Interviewer: The target is a PilZ domain-containing protein: MYQDQHPEGKRARTRHLVPVGVSVSLTLPTKKSVFVNLRDVSVQGACILRQGNLDVQEDDTVFFEAHNYDAGSKVTLRSKVCWVRNTGFNTYVGLSFVNASLSQDALTRLVA

The starting minibinder is: MTYYELLKKLAEGMTEEELERFFRFQLNFTRRNIKRIERLYKNEKLTKRLYAKYEKMQKQMDEILNEKKAKRQ

Modelled complex:
């Protein structure tokens, strides 16, 4: 039994919890867009959560689109699925942003 | 488009039962995140603001559910 919260690398990036008013849509390899919850986000990646199943697997490319309606900020980032965890009722997905990252300013505005 | 308008759009594709389950999930998820933020940062002003947003979200969801129930009549 294990909890895979710390890969071998150091934790250099601050993860921000996103509490209210941020919507996330993922565009899947099938080109379908689905609503997901944003659990946390950093300049290099995000963890999302969806009730039920989410048809993705490791190494898939998805498009991450997040919108903070209170702050009026929106970001769209090409992302790679790093891991998927299905708990029976929910699916958690770890994403790494590809070829770009969030600037610290963009991250601050997204989670404001 | 506002957050409220997003919620209404999402609701159009759901039955009343699906929508109740979806909104309950969203509220539980949000409350858990606020509690984690409260524990990690221990910032009373931030926490207060986040719970105020949570309450507004709850009211918006209640309104949408009530509209959907009224249309069943």
């Amino acid at each position: 039994m294990y909890q895979d919260q710390h890969p071998e690398g150091k934790r250099a990036r601050t993860r921000h919890l996103v509490p209210v008013g941020v919507s996330v849509s993922l565009t899947l390899p099938t080109k379908k867009s689905v609503f997901v919850n944003l659990r946390d986000v950093s300049v290099q990646g995000a963890c999302i959560l969806r009730q039920g199943n989410l048809d993705v697997q490791e190494d898939d490319t998805v498009f991450f689109e997040a919108h903070n309606y209170d702050a009026g900020s929106k970001v769209t980032l090409r992302s790679k699925v790093c891991w998927v965890r299905n708990t029976g009722f929910n699916t958690y997905v770890g994403l790494s942003f590809v070829n770009a990252s969030l600037s610290q300013d963009a991250l601050t505005r997204l989670v404001a | 488009m506002t957050y409220y308008e997003l919620l209404k759009k999402l609701a159009e594709g759901m039955t009343e039962e699906e929508l109740e389950r979806f909104f309950r999930f969203q509220l539980n998820f949000t409350r858990r995140n606020i509690k984690r933020i409260e524990r990690l940062y221990k910032n009373e002003k931030l926490t207060k603001r986040l719970y105020a947003k949570y309450e507004k979200m709850q009211k918006q969801m209640d309104e949408i559910l009530n509209e959907k129930k009224a249309k069943r009549q």

Designer: All structures and binding effects here are model predictions, so experiments might show otherwise.

Interviewer: Does F25R/F29E improve, impair or maintain binding?

Designer: It likely impairs it severely, leaving no reliable pose. Binder F25 rests against target L49, Q51 and N90, and F29 against target N37, L38, R39 and L49. Burying charges there is probably costly, though either mutation could be responsible.

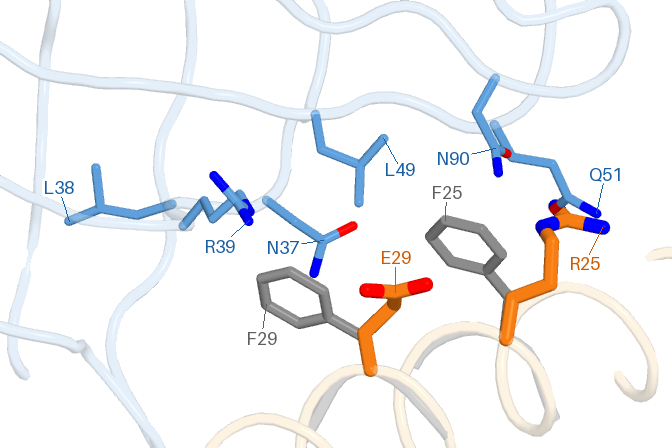
F25R/F29E overlaid on the earlier pose near target N37, L49 and Q51, with old side chains gray, new ones orange and target residues blue. Dashes in these pictures mark polar contacts in a single prediction; a bond that most other predictions lack is treated as absent in the text.

Interviewer: What is expected of L40R relative to the template, our best design so far?

Designer: Likely comparable binding, so the template stays. In helix 2, leucine grazes target L17, and arginine only brushes R15 and L17.

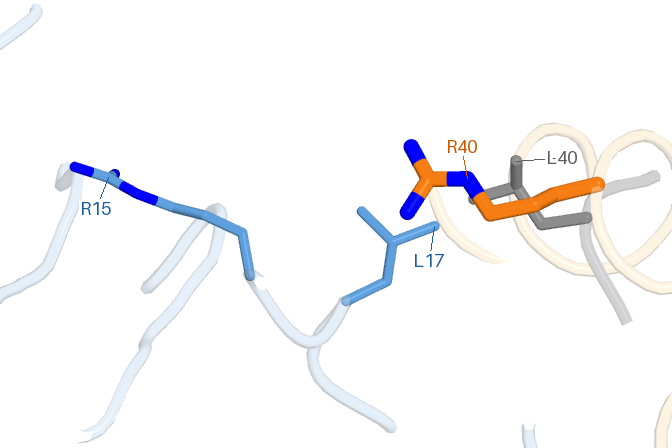
L40R beside target R15 and L17.

Interviewer: Does F25Q make a better or worse binder?

Designer: A much worse one, with no dependable pose predicted. Glutamine is uncharged, which suggests that the patch around target L49 needs the ring's broad nonpolar surface.

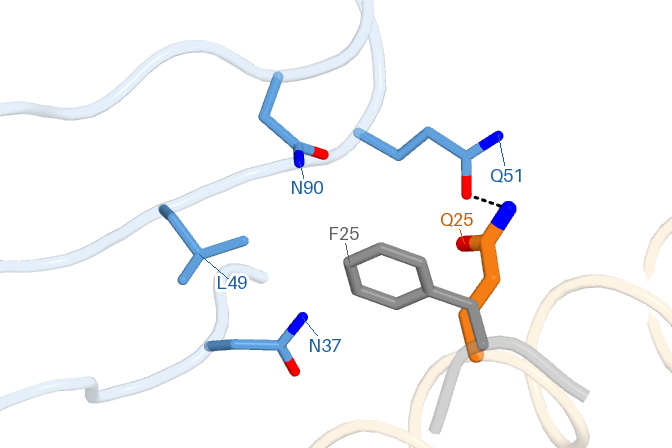
F25Q beside target L49, Q51 and N90.

Interviewer: Where does L6F land relative to the template?

Designer: Below it in predicted binding. This helix 1 leucine meets target Y69, while phenylalanine also reaches S23 and F35. The added contacts don't explain the decline.

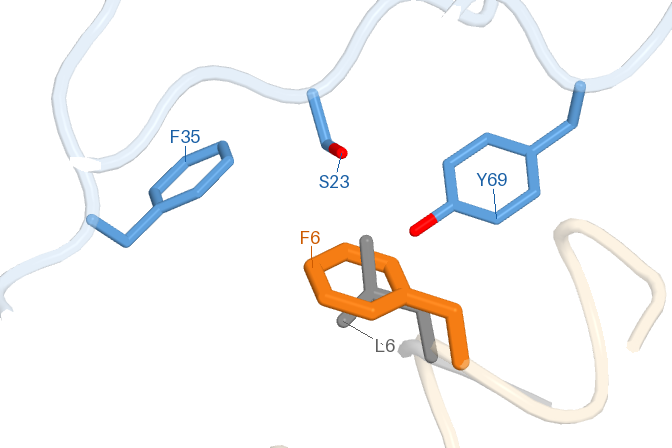
L6F beside target S23, F35 and Y69.

Interviewer: What is your estimate for L10K/R36L/R49E?

Designer: It likely impairs binding greatly, and no convincing pose emerges. In the template, L10 covers target F35, R36 lies against target L17 near the like-charged R39, and binder R49 has no steady partner. Putting lysine against an aromatic ring may outweigh any relief of repulsion, but the effects aren't separated.

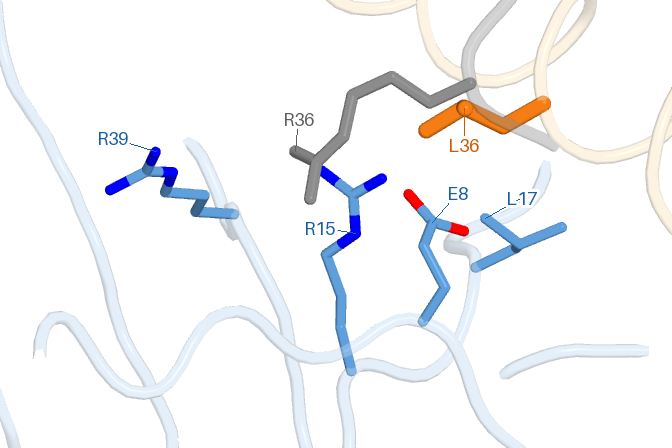
R36L beside target R15, L17 and R39.

Interviewer: How should E12D/Q26N compare with the template?

Designer: Likely much impaired, without a trustworthy pose. Binder E12 makes no lasting contact, whereas Q26 hydrogen-bonds to target N37. Asparagine, one carbon shorter, may not reach, although aspartate could also weaken helix 1.

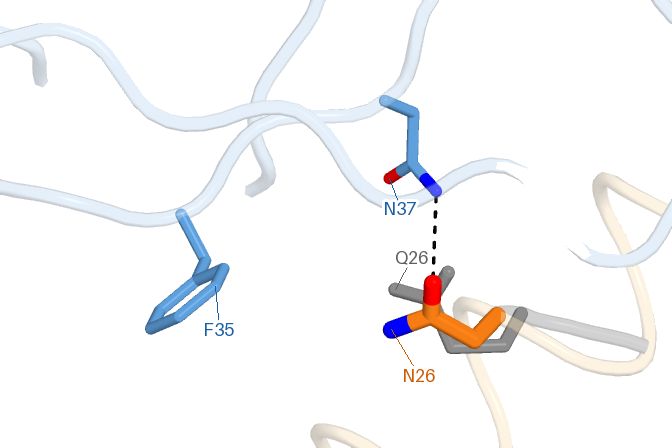
Q26N beside target F35 and N37.

Interviewer: Is the binder better or worse with L6I?

Designer: Worse, the model predicts, although both side chains contact target Y69. Since phenylalanine also falls short, leucine's particular shape or its preference for helices may matter.

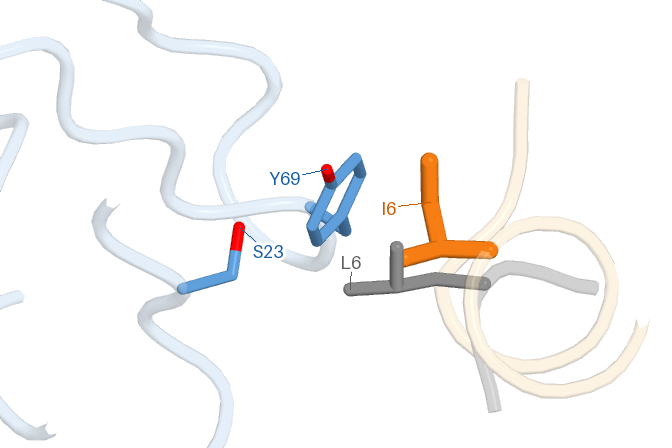
L6I beside target S23 and Y69.

Interviewer: Where does N33Q land?

Designer: Above the template in predicted binding, so it is carried forward. Asparagine in helix 2 only skims target L17, V18, P19, L38 and R39. Glutamine settles against P19 and hydrogen-bonds to the R39 backbone. Its extra carbon plausibly brings the amide within reach.

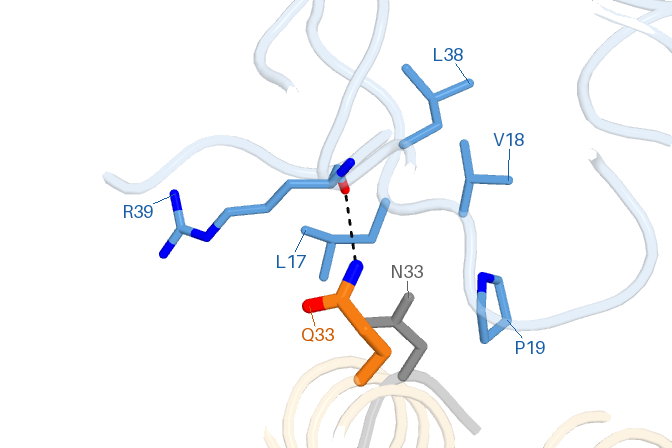
N33Q beside target P19, L38 and R39.

Interviewer: Does L40P improve, impair or maintain binding?

Designer: It likely maintains it, and isn't kept. Neither residue steadily contacts the target here, which may explain why even helix-breaking proline is tolerated.

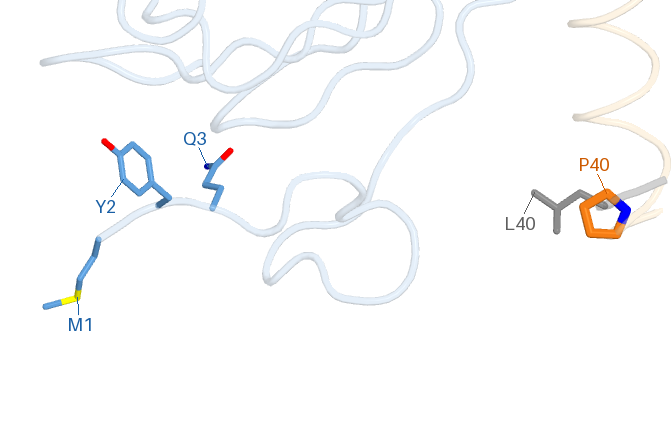
L40P with target M1, Y2 and Q3.

Interviewer: What is the expected outcome of L7F/L40R?

Designer: Likely improved, making this the template. Neither leucine has a steady contact, but F7 now brushes target F35, while R40 lies along target L17 and hydrogen-bonds to the R15 backbone. Binder Y3 gains target S23, though binder T30, Q33 and I37 lose contacts with target P19. L40R alone is neutral in the starting design, so the gain may depend on F7 or on having Q33.

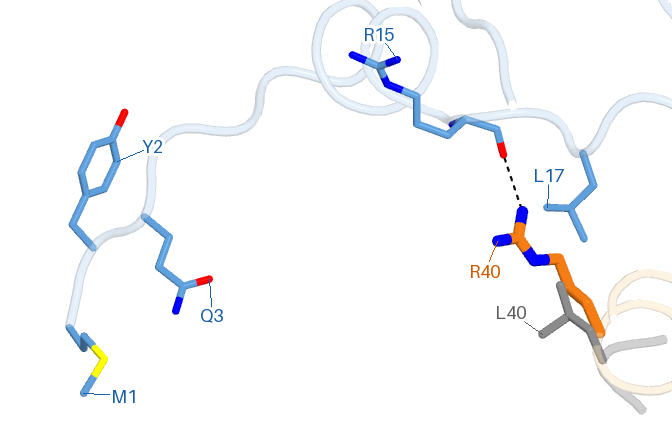
L40R beside target R15 and L17.

Interviewer: Does K69R make the binder better or worse?

Designer: Neither; predicted binding stays comparable, and the template stands. The swap preserves charge at a helix 3 position that doesn't engage the target.

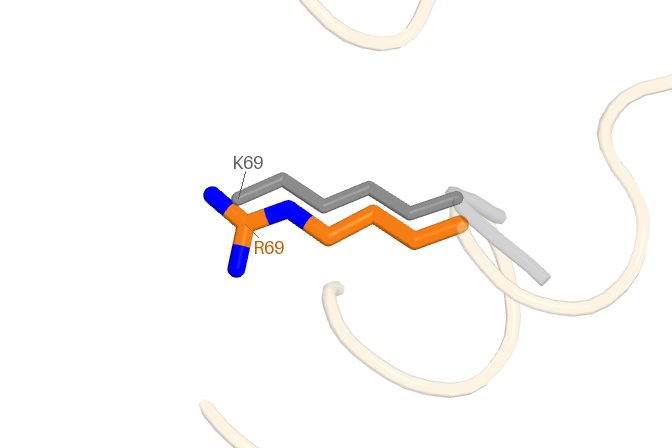
K69R, with no target residue near enough to draw.

Interviewer: Where does F23L/I37Y/L46K stand against the template?

Designer: Above it, by prediction, and all three are kept. Binder I37 contacts target L17, and the larger tyrosine spans L17 and P19. Position 23 stays out of contact, while the previously unengaged position 46 grazes target V111 and A112. Binder F7, Q33 and Y41 gain packing against target F35, P19 and L17, respectively, while binder T30 loses target V20 and Q33 loses a bond to the target's V18 backbone. Better coverage of this loop may help, but no mutation is isolated.

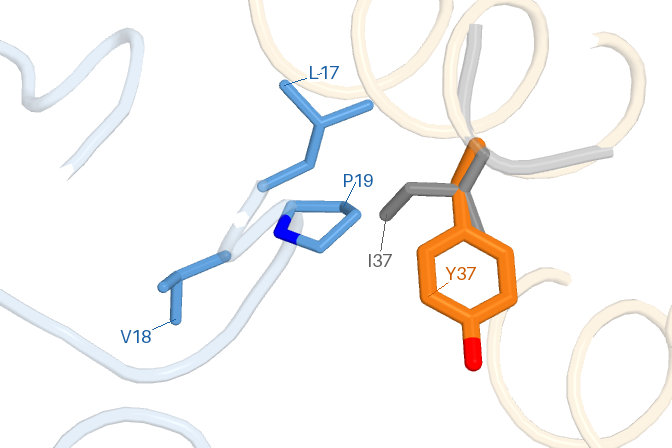
I37Y beside target L17, V18 and P19.

Interviewer: How would you estimate F7V/L10F/Q26R affects binding?

Designer: It likely impairs it sharply. Valine barely reaches target F35, which F7 covers, while position 10 keeps that contact. Arginine retains glutamine's contacts with target F35 and N37 and adds a hydrogen bond to the V22 backbone. However, binder Y3 loses target G21, and binder Q33 and Y37 lose target P19. Redistributing bulk around F35 may shift how the helices sit.

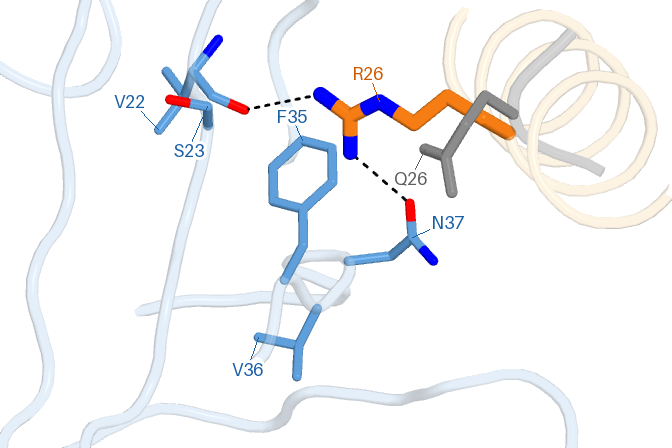
Q26R beside target V22, F35 and N37.

Interviewer: What do you expect from L50E?

Designer: Likely improved binding, and it becomes the template. Glutamate in helix 3 preserves leucine's packing against target P19 and adds a hydrogen bond to the V20 backbone. Binder Y41 and K53 gain bonds to the target backbone at L17 and V20, and binder T30 regains V20, although Q33 and Y37 slip off target P19. The loop's exposed backbone seems to reward polar partners.

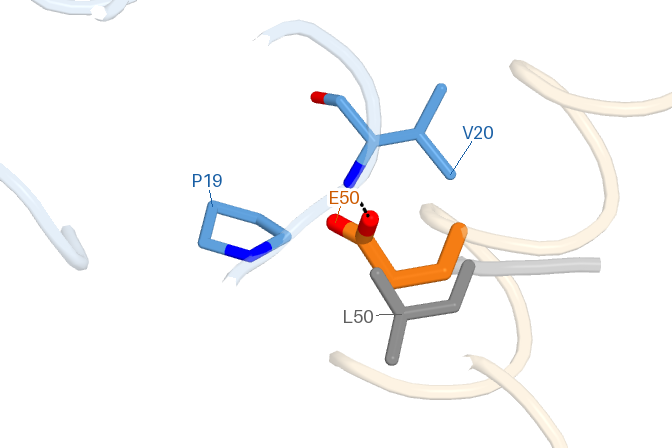
L50E beside target P19 and V20.

Interviewer: Does F29N give a better or worse binder?

Designer: Neither; it is predicted to be comparable, so F29 stays. The ring lies against target N37, R39 and L49, whereas asparagine just skims N37 and L49, and binder Q33 loses its bond to the target's L38 backbone. The contacts don't explain this tolerance, but it suggests that F25R/F29E suffers from losing F25 or adding charge.

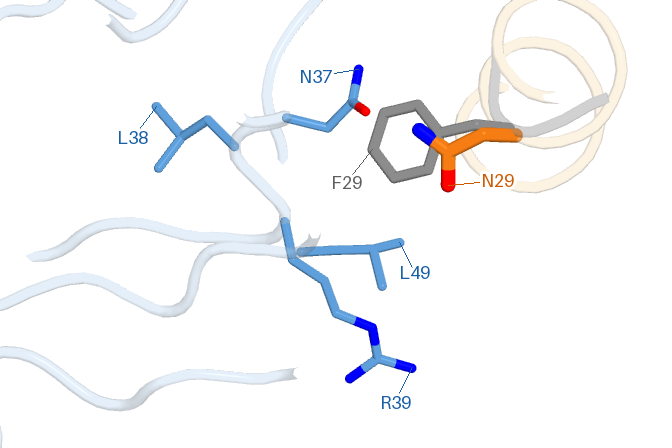
F29N beside target N37, R39 and L49.

Interviewer: Where does F22I/Y41L land?

Designer: Far below the template in predicted binding. Isoleucine loses F22's contact with target F35, and leucine loses Y41's packing and backbone bond at target L17. Binder Q26, Q33 and R40 also lose contacts. The smaller side chains probably loosen two separate anchors, in unknown proportions.

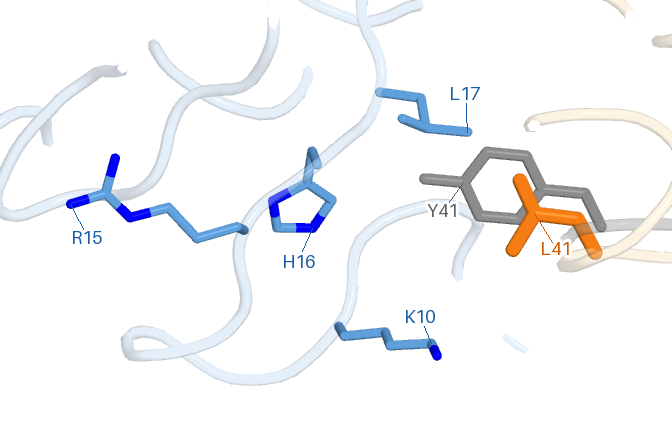
Y41L beside target R15, H16 and L17.

Interviewer: Does T2L/K53Y improve, impair or maintain binding?

Designer: It likely impairs it heavily, with no credible pose. Binder T2, in a loop, only grazes target Y69. K53 lies against target V20, bonds to its backbone and forms a salt bridge with D70. Tyrosine cannot supply that charge, a plausible cause, though T2L may contribute.

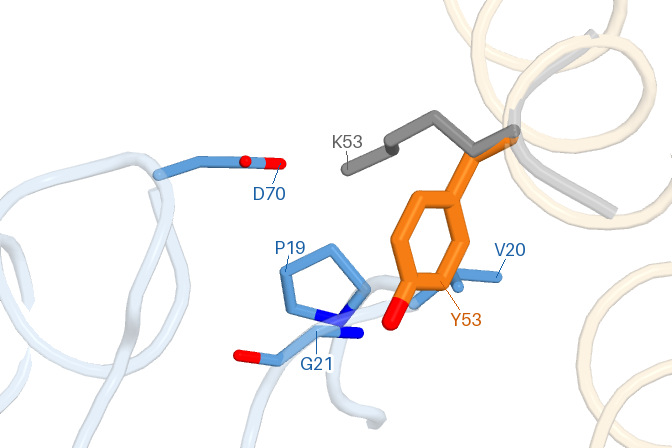
K53Y overlaid on the earlier pose near target V20 and D70.

Interviewer: Which design is best overall?

Designer: The one carrying L7F/F23L/N33Q/I37Y/L40R/L46K/L50E, predicted to bind far better than the start, with a confidently modelled interface: MTYYELFKKLAEGMTEEELERFLRFQLNFTRRQIKRYERRYKNEKKTKREYAKYEKMQKQMDEILNEKKAKRQ

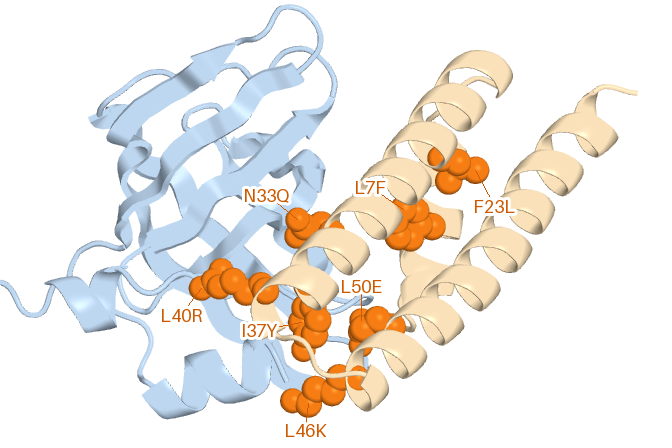
The final complex, with the target pale blue, the binder pale orange and mutated side chains as orange spheres.

Interviewer: What does this target want from a binder?

Designer: The predictions favor nonpolar cover for target F35 and Y69, supplied by binder Y3, L6, F7, L10 and F22. They also favor binder F25 against target L49, Q51 and N90, and binder Q26 reaching target N37. Binder position 29 is more forgiving.

Along the target loop from R15 to V20, they favor packing combined with hydrogen bonds to the backbone: binder Y37 provides an aromatic surface, and R40, Y41, E50 and K53 do both jobs. K53 also pairs with target D70, while binder Q33 reaches the target backbone at L38 and R39.

They argue against polar replacements for F25, and against isoleucine or phenylalanine at position 6. Changes to binder L10, F22, Q26, Y41 and K53 also look risky, though that evidence comes only from combined mutations.